The target is the LpdD-like chaperone-like domain-containing protein.

Target sequence: MSTKVFEVTKAGYSIKAEVTIIGKDLLIALTGGDTPHIGTITWLGKDASSDTTRFPSHHGRFHKDDVLSEVLLKQINPVLPGTCVITAGVHVNGITKEQITASFEMTEELGKDMAAWLATRDFSTEEPRYEHYHKTYQD

Starting minibinder: NSEDDDDPEYLEMAVTVFVYAERKGSDVALDALLGLRLTARLRRRVVESVRENSPELLRGSVYFERLQARIREVEAEEAQ

Computed backbone of the complex, before any changes:
């Protein structure tokens, strides 16, 4: 199991992406600001669309966490080796418009770095063995 | 969510991501905005805000055309 941390700082705060590879699948925690948390969870749906839900303790009036997850997902989607789950919790007290803009810049940069890192890895040996035991190799 | 329609902070976020996408030329940011589960009403308010505050961003804008197409899609979905 492999874990990598990416971090970018702009406009006086940071956003961190921690990615854990499980087989061909990704768990990603997107956190930042004054109060990192888990506010939303986003995952790939059946039809290649994303789905999101909010946790009960989430502060519902400020929904930018799901936007950041969607930006990250769109950025890494071309190199996804399997499914992907993203938790997001970025909170800046008294956030300014410049800091909101910076959150998109930082998330795109995190996504580019993560995509480049994923592209260097070989996932061909991470398939479940039981899925292959029905395939018969002939000559 | 219909409660987001009356949330000025969520409107500001939606406007900000569109403006960012347009100025940066970011397909990723625009695709993220279009993929969110926003009502047609909130998306129309984004258009209204950009027309009011930064109308130059809409002139000849492929991103604006895509946003308008998305509004029509969502309107059709909401009517069903």
């Amino acid at each position: 199991m492999s874990t990598k941390v990416f971090e970018v700082t702009k406009a006086g705060y940071s956003i961190k992406a921690e990615v854990t590879i499980i087989g061909k699948d990704l768990l990603i925690a997107l956190t930042g600001g004054d109060t990192p948390h888990i506010g939303t969870i986003t995952w790939l749906g059946k039809d290649a669309s994303s789905d999101t839900t909010r946790f009960p303790s989430h502060h519902g009036r400020f929904h930018k966490d799901d936007v950041l997850s969607e930006v990250l997902l769109k950025q890494i989607n071309p190199v996804l080796p399997g499914t992907c789950v993203i938790t997001a919790g970025v909170h800046v007290n008294g956030i300014t418009k410049e800091q909101i803009t910076a959150s998109f810049e930082m998330t795109e940069e995190l996504g580019k770095d993560m995509a480049a890192w994923l592209a260097t890895r070989d996932f061909s040996t991470e398939e479940p063995r039981y899925e292959h035991y029905h395939k018969t190799y002939q000559d | 969510n219909s409660e987001d329609d009356d949330d000025p902070e969520y409107l500001e976020m939606a406007v900000t991501v569109f403006v960012y996408a347009e100025r940066k030329g970011s397909d990723v940011a625009l695709d993220a905005l279009l993929g969110l589960r926003l009502t047609a009403r909130l998306r129309r308010r984004v258009v209204e805000s950009v027309r009011e505050n930064s109308p130059e961003l809409l002139r000849g804008s492929v991103y604006f055309e895509r946003l308008q197409a998305r509004i029509r899609e969502v309107e059709a979905e909401e009517a069903q």

All structures here are computed, and every effect on binding comes from calculation rather than experiment.

Mutant 1 is p.Val28Tyr, in the binder's third helix, where valine packs against target Val71, Lys74 and Gln75. Predicted binding is about the same. Tyrosine keeps Lys74 and Gln75 but loses Val71, while binder Val17 picks up target Val67. The position seems to have room for a ring without profiting from it. The starting design remains the running best.

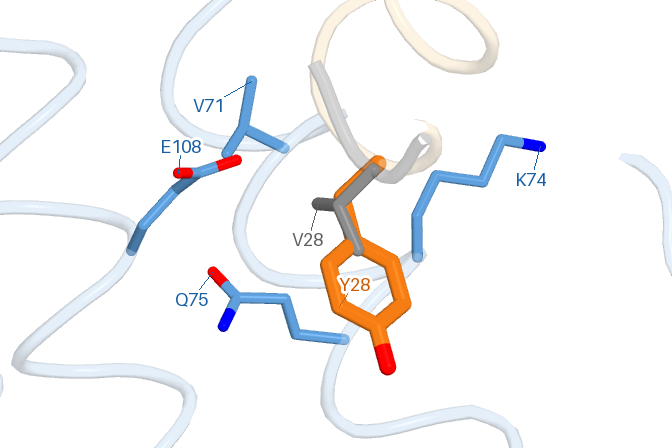
p.Val28Tyr near target Val71, Lys74 and Gln75, with the old side chain gray, the new one orange and target residues blue. Throughout, dashed lines are the polar contacts of just the one model drawn; the description keeps to bonds found in a majority of the models.

Mutant 2, p.Ala32Ile, lies one turn further along, where alanine's methyl group rests on target Glu70 and Val71. Predicted binding is far weaker. No reliable pose emerges, perhaps because the helices sit too close for a branched side chain.

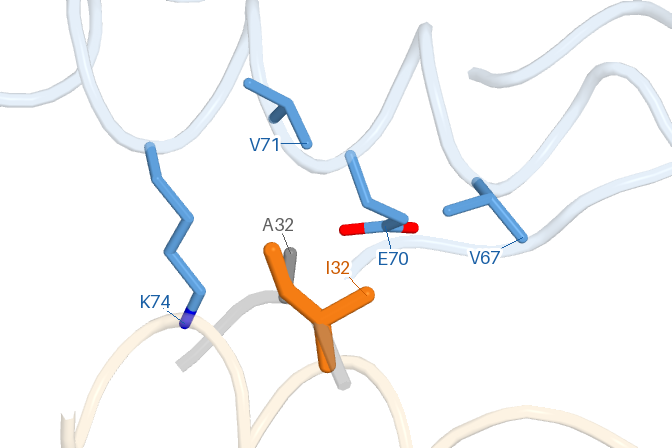
p.Ala32Ile beside target Val67, Glu70 and Val71.

Mutant 3, p.Ala32Gln, puts a flexible polar side chain at that same contact with target Glu70 and Val71. Again, predicted binding is much weaker. The complex cannot be modelled with confidence, which suggests that size matters more than branching or greasiness.

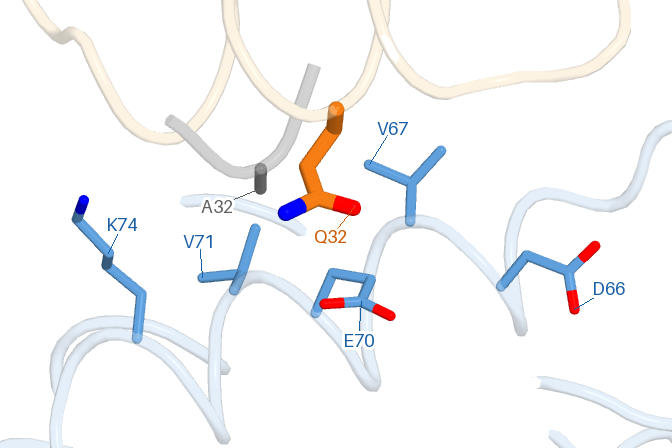
p.Ala32Gln beside target Glu70, Val71 and Lys74.

In mutant 4, p.Ala32Pro, a compact ring replaces the methyl facing target Glu70 and Val71. The result is far weaker predicted binding. Proline keeps both contacts, but the interface shifts. Among other changes, binder Asp27 gains a salt bridge to target Lys74, while binder Tyr20 loses its packing and hydrogen bond with target Glu108. Proline lacks the backbone NH that helices rely on, so distortion is a plausible cause.

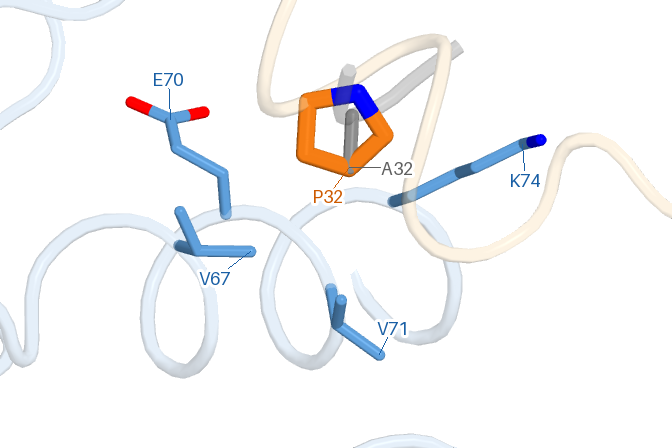
p.Ala32Pro next to target Glu70 and Val71.

Mutant 5, p.Glu12Val, alters a residue of the binder's second helix that only grazes target Lys97 and Ile100. Predicted binding hardly moves. Valine merely brushes Ile100, probably too peripheral a contact to matter, and small rearrangements elsewhere bring no net gain. The mutation is not kept.

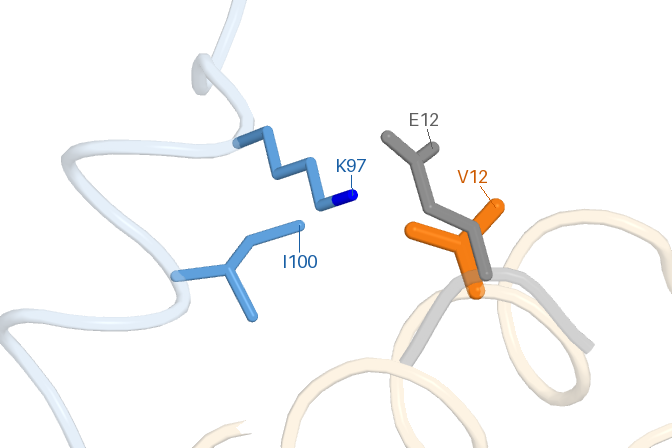
p.Glu12Val with target Lys97 and Ile100.

Mutant 6 is p.Asp7Gln + p.Glu9Lys. Binder Asp7, in a loop, has no persistent partner, and Glu9, in the second helix, lightly touches target Arg61. Predicted binding is far weaker, and the pose becomes uncertain. Removing acids and adding a base near an arginine may be unfavorable, but the two effects cannot be separated here.

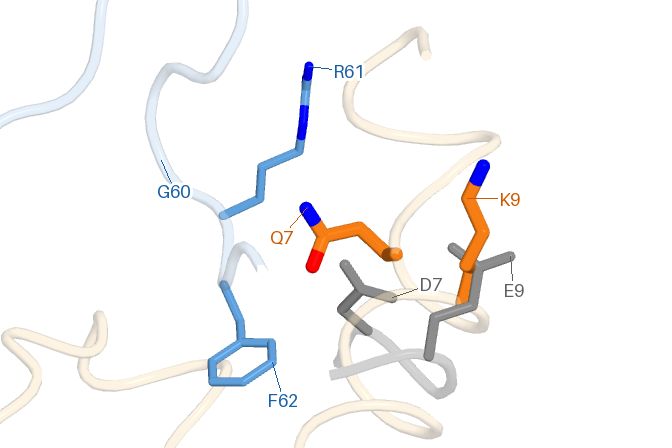
p.Asp7Gln + p.Glu9Lys near target Gly60, Arg61 and Phe62.

Mutant 7, p.Ala32Lys, brings a positive charge to the binder site that packs on target Glu70 and Val71. Much weaker binding is predicted. No trustworthy pose is found. Lysine could in principle pair with Glu70, but its long chain apparently has nowhere to go.

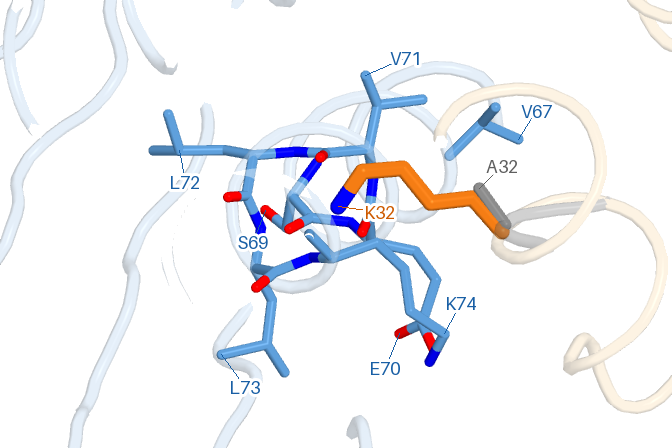
p.Ala32Lys laid onto the earlier design's pose, near target Glu70, Val71 and Lys74.

Mutant 8, p.Ala32Glu, places the opposite charge where alanine meets target Glu70 and Val71. Predicted binding is far weaker here too, with no dependable pose. Repulsion from Glu70 may contribute, but crowding better explains why large side chains fare alike whether nonpolar, polar, positive or negative. The starting design is still the running best.

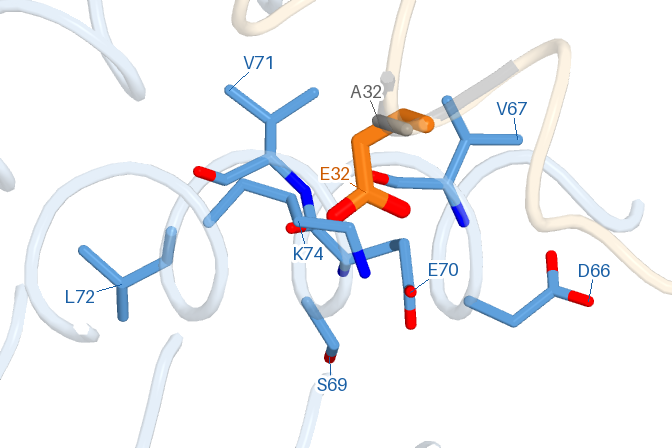
p.Ala32Glu laid onto the earlier design's pose, near target Asp66, Glu70 and Val71.

Mutant 9 is p.Tyr20Met. This tyrosine in the binder's second helix packs on target Phe104, Glu105 and Glu108, and hydrogen-bonds to Glu108. The mutation leaves predicted binding much weaker. Methionine holds only Phe104, presumably because it offers neither the broad ring nor the hydroxyl. A new hydrogen bond from binder Tyr10 to target Arg54 does not compensate.

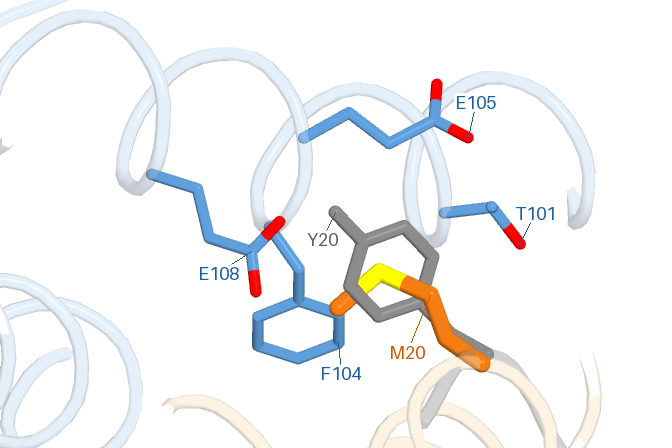
p.Tyr20Met with target Phe104, Glu105 and Glu108.

Mutant 10, p.Gly35Ser, sits at the end of the binder's third helix, where glycine scarcely reaches target Glu70. Predicted binding is stronger. Serine hydrogen-bonds to target Lys74, and binder Val17 now packs on target Val67. A small hydroxyl side chain likely adds a polar contact without pushing the helices apart. This mutant becomes the running best.

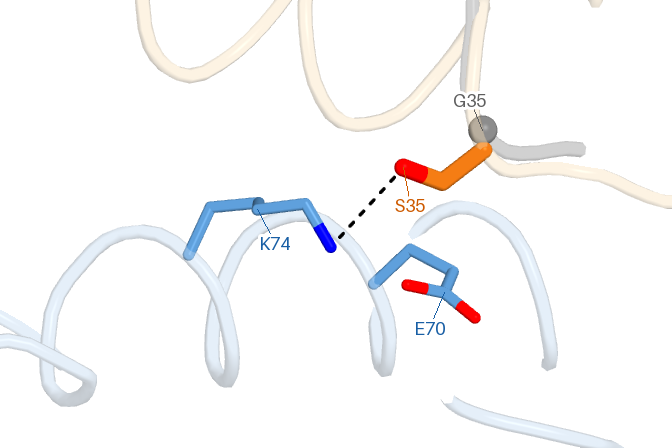
p.Gly35Ser with target Glu70 and Lys74.

Mutant 11 adds p.Glu9Lys alone to the running best, in which binder Glu9 forms a salt bridge with target Arg61. Predicted binding is weaker. Lysine makes only glancing contact with Arg61, consistent with an attraction giving way to like charges. The mutation is dropped.

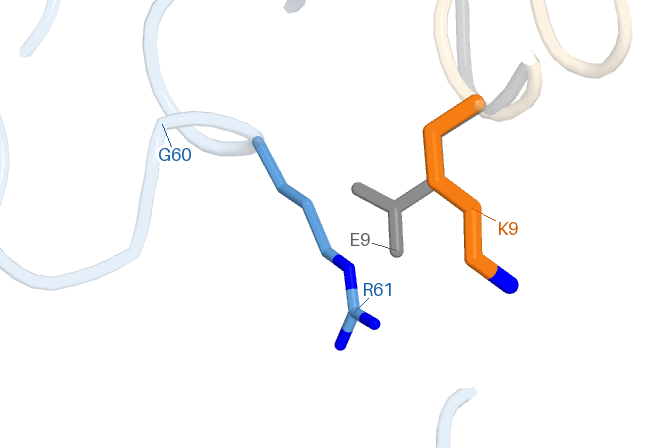
p.Glu9Lys near target Gly60 and Arg61.

Mutant 12 is p.Thr16Val + p.Val17Tyr, in the middle of the binder's second helix. Thr16 packs on target Ile100 and Phe104, and Val17 on target Val67 and Phe104. Together they make predicted binding far weaker, and the binder cannot be placed confidently. Valine is about the size of threonine, so crowding by tyrosine is the likelier cause, though neither mutation is tested alone.

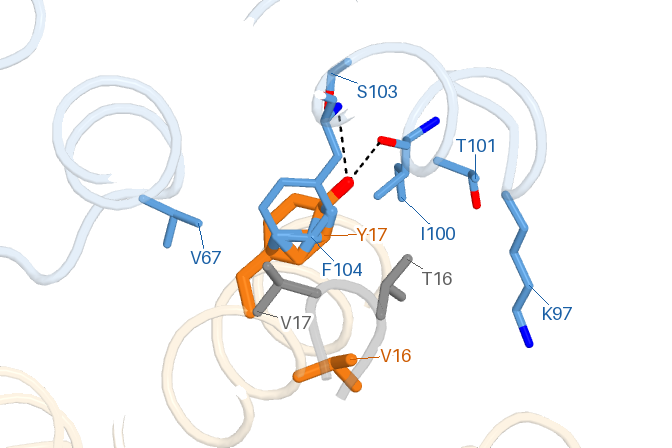
p.Thr16Val + p.Val17Tyr among target Val67, Ile100 and Phe104.

Mutant 13 combines p.Glu9Lys + p.Ala29Val. Binder Glu9 pairs with target Arg61, while Ala29, in the third helix, just skims target Val71 and Glu108. Predicted binding comes out far weaker. Lys9 has no stable partner, and Val29 packs on Val71 and Glu108. Binder Glu12 trades packing on target Ile100 for a salt bridge to Lys97, while binder Tyr10 loses its hydrogen bond to target Asp66 and binder Met13 leaves target Val67. The drop exceeds that of p.Glu9Lys alone, so valine seems to add a cost, perhaps by acting as a wedge.

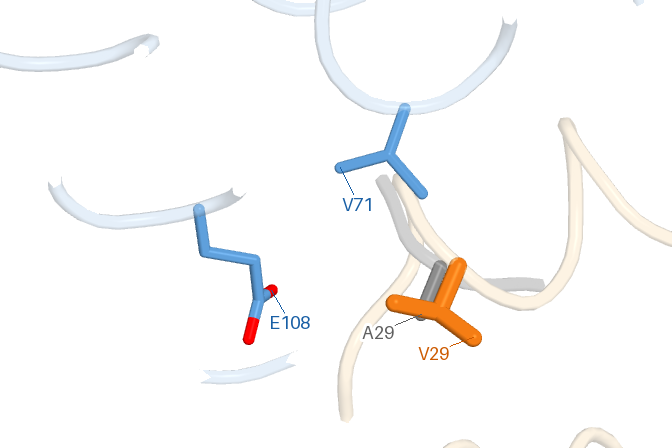
The p.Ala29Val mutation with target Val71 and Glu108.

Mutant 14, p.Val17Leu, lengthens the binder side chain lying against target Val67 and Phe104. Stronger binding is predicted. Leucine packs on Phe104 but no longer on Val67, and binder Val28 loses target Val71, so the contacts do not explain the gain. Leucine's greater preference for helices, or a better fit against the ring, may be responsible. The running best now carries p.Gly35Ser + p.Val17Leu.

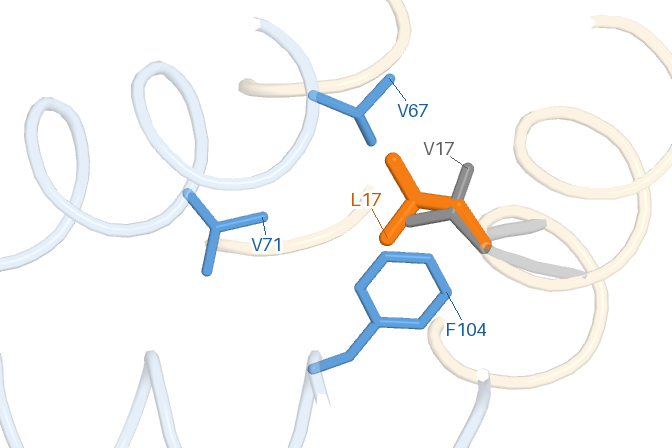
p.Val17Leu with target Val67, Val71 and Phe104.

Mutant 15 is p.Tyr10Arg + p.Ala14Leu, both in the binder's second helix. Tyr10 hydrogen-bonds to target Arg54 and Asp66 and packs on Arg54, Lys64 and Val67, whereas Ala14 has no lasting contact. With the pair, predicted binding is stronger. Arg10 packs on Arg54 and Lys64, despite sharing their charge, and Leu14 grazes Val67. Nearby, binder Asp4 gains packing on target Phe62, binder Asp7 shifts its packing from target Lys64 to Arg61, and binder Glu9 packs on Lys64. The binder's acidic N-terminal stretch may settle better against this basic loop, but neither mutation can be credited alone. Both join the running best.

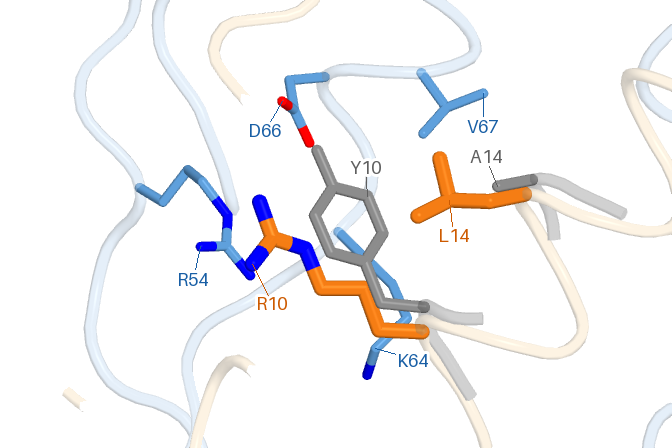
p.Tyr10Arg + p.Ala14Leu with target Arg54, Lys64, Asp66 and Val67.

Mutant 16, p.Glu12Leu, changes a binder residue that now packs on target Ile100. Predicted binding is essentially unchanged. Leucine keeps that contact and binder Arg10 gains a salt bridge to target Asp66, but binder Asp4 and Asp7 lose their packing on target Phe62 and Arg61. As with valine, a nonpolar side chain seems to offer little at this edge, and Glu12 stays.

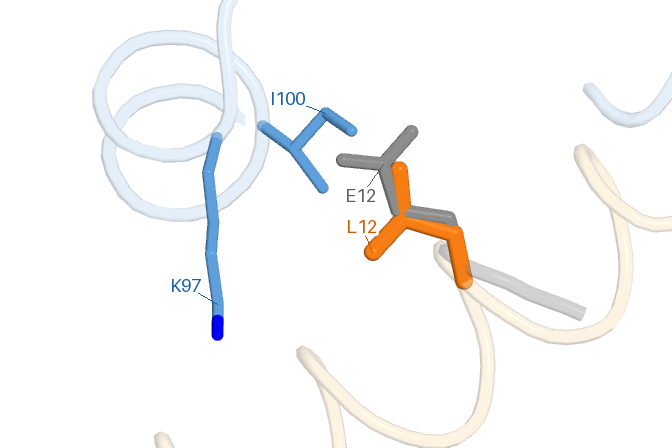
p.Glu12Leu with target Lys97 and Ile100.

Mutant 17, p.Thr16Ser, removes a methyl from a binder residue that packs on target Ile100, Thr101 and Phe104. Predicted binding stays about level. Serine retains only Phe104, while binder Leu17 gains target Val67 and binder Met13 loses target Lys64. The methyl appears dispensable, and the running best stands.

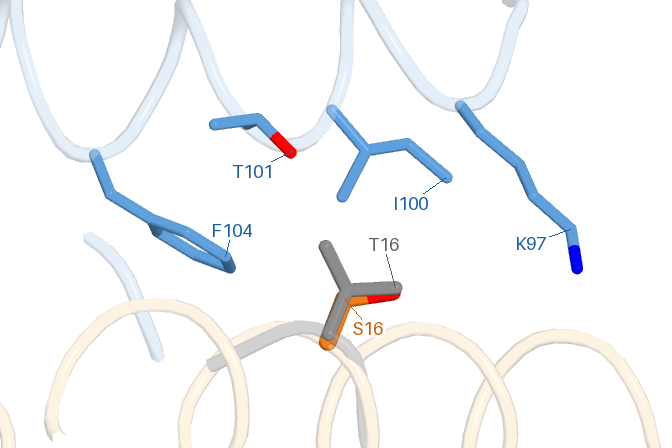
p.Thr16Ser with target Ile100, Thr101 and Phe104.

The overall best is mutant 15, carrying p.Tyr10Arg + p.Ala14Leu + p.Val17Leu + p.Gly35Ser. Its predicted binding is far stronger than the starting design's, and its interface is modelled with confidence.

Final sequence: NSEDDDDPERLEMLVTLFVYAERKGSDVALDALLSLRLTARLRRRVVESVRENSPELLRGSVYFERLQARIREVEAEEAQ

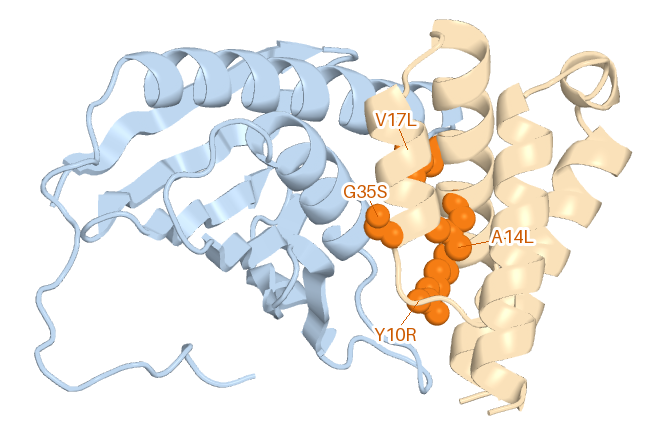
The final complex, with the target pale blue, the binder pale orange and side chains that differ from the start as orange spheres.

The predictions favor a binder that covers target Phe104 and Val67 with medium-sized nonpolar side chains: Met13 touches both, and at position 17 leucine outdoes valine. They favor tyrosine at binder position 20, spanning target Phe104 and Glu105 and hydrogen-bonding to Glu108. Against target Glu70 and Val71 they favor alanine at position 32, with serine at 35 reaching target Lys74.

At the margins, the favored design sets binder Asp4, Asp7 and Glu9 against target Arg54, Arg61 and Lys64, and binder Lys24 and Arg37 against target Glu105 and Asp51, respectively. Arg10 and Leu14 are supported only as a pair, and binder positions 12, 16 and 28 tolerate some change without gain. The predictions argue against bulk or proline at 32, methionine at 20 and a positive charge at 9, and less certainly against valine at 29 or tyrosine at 17.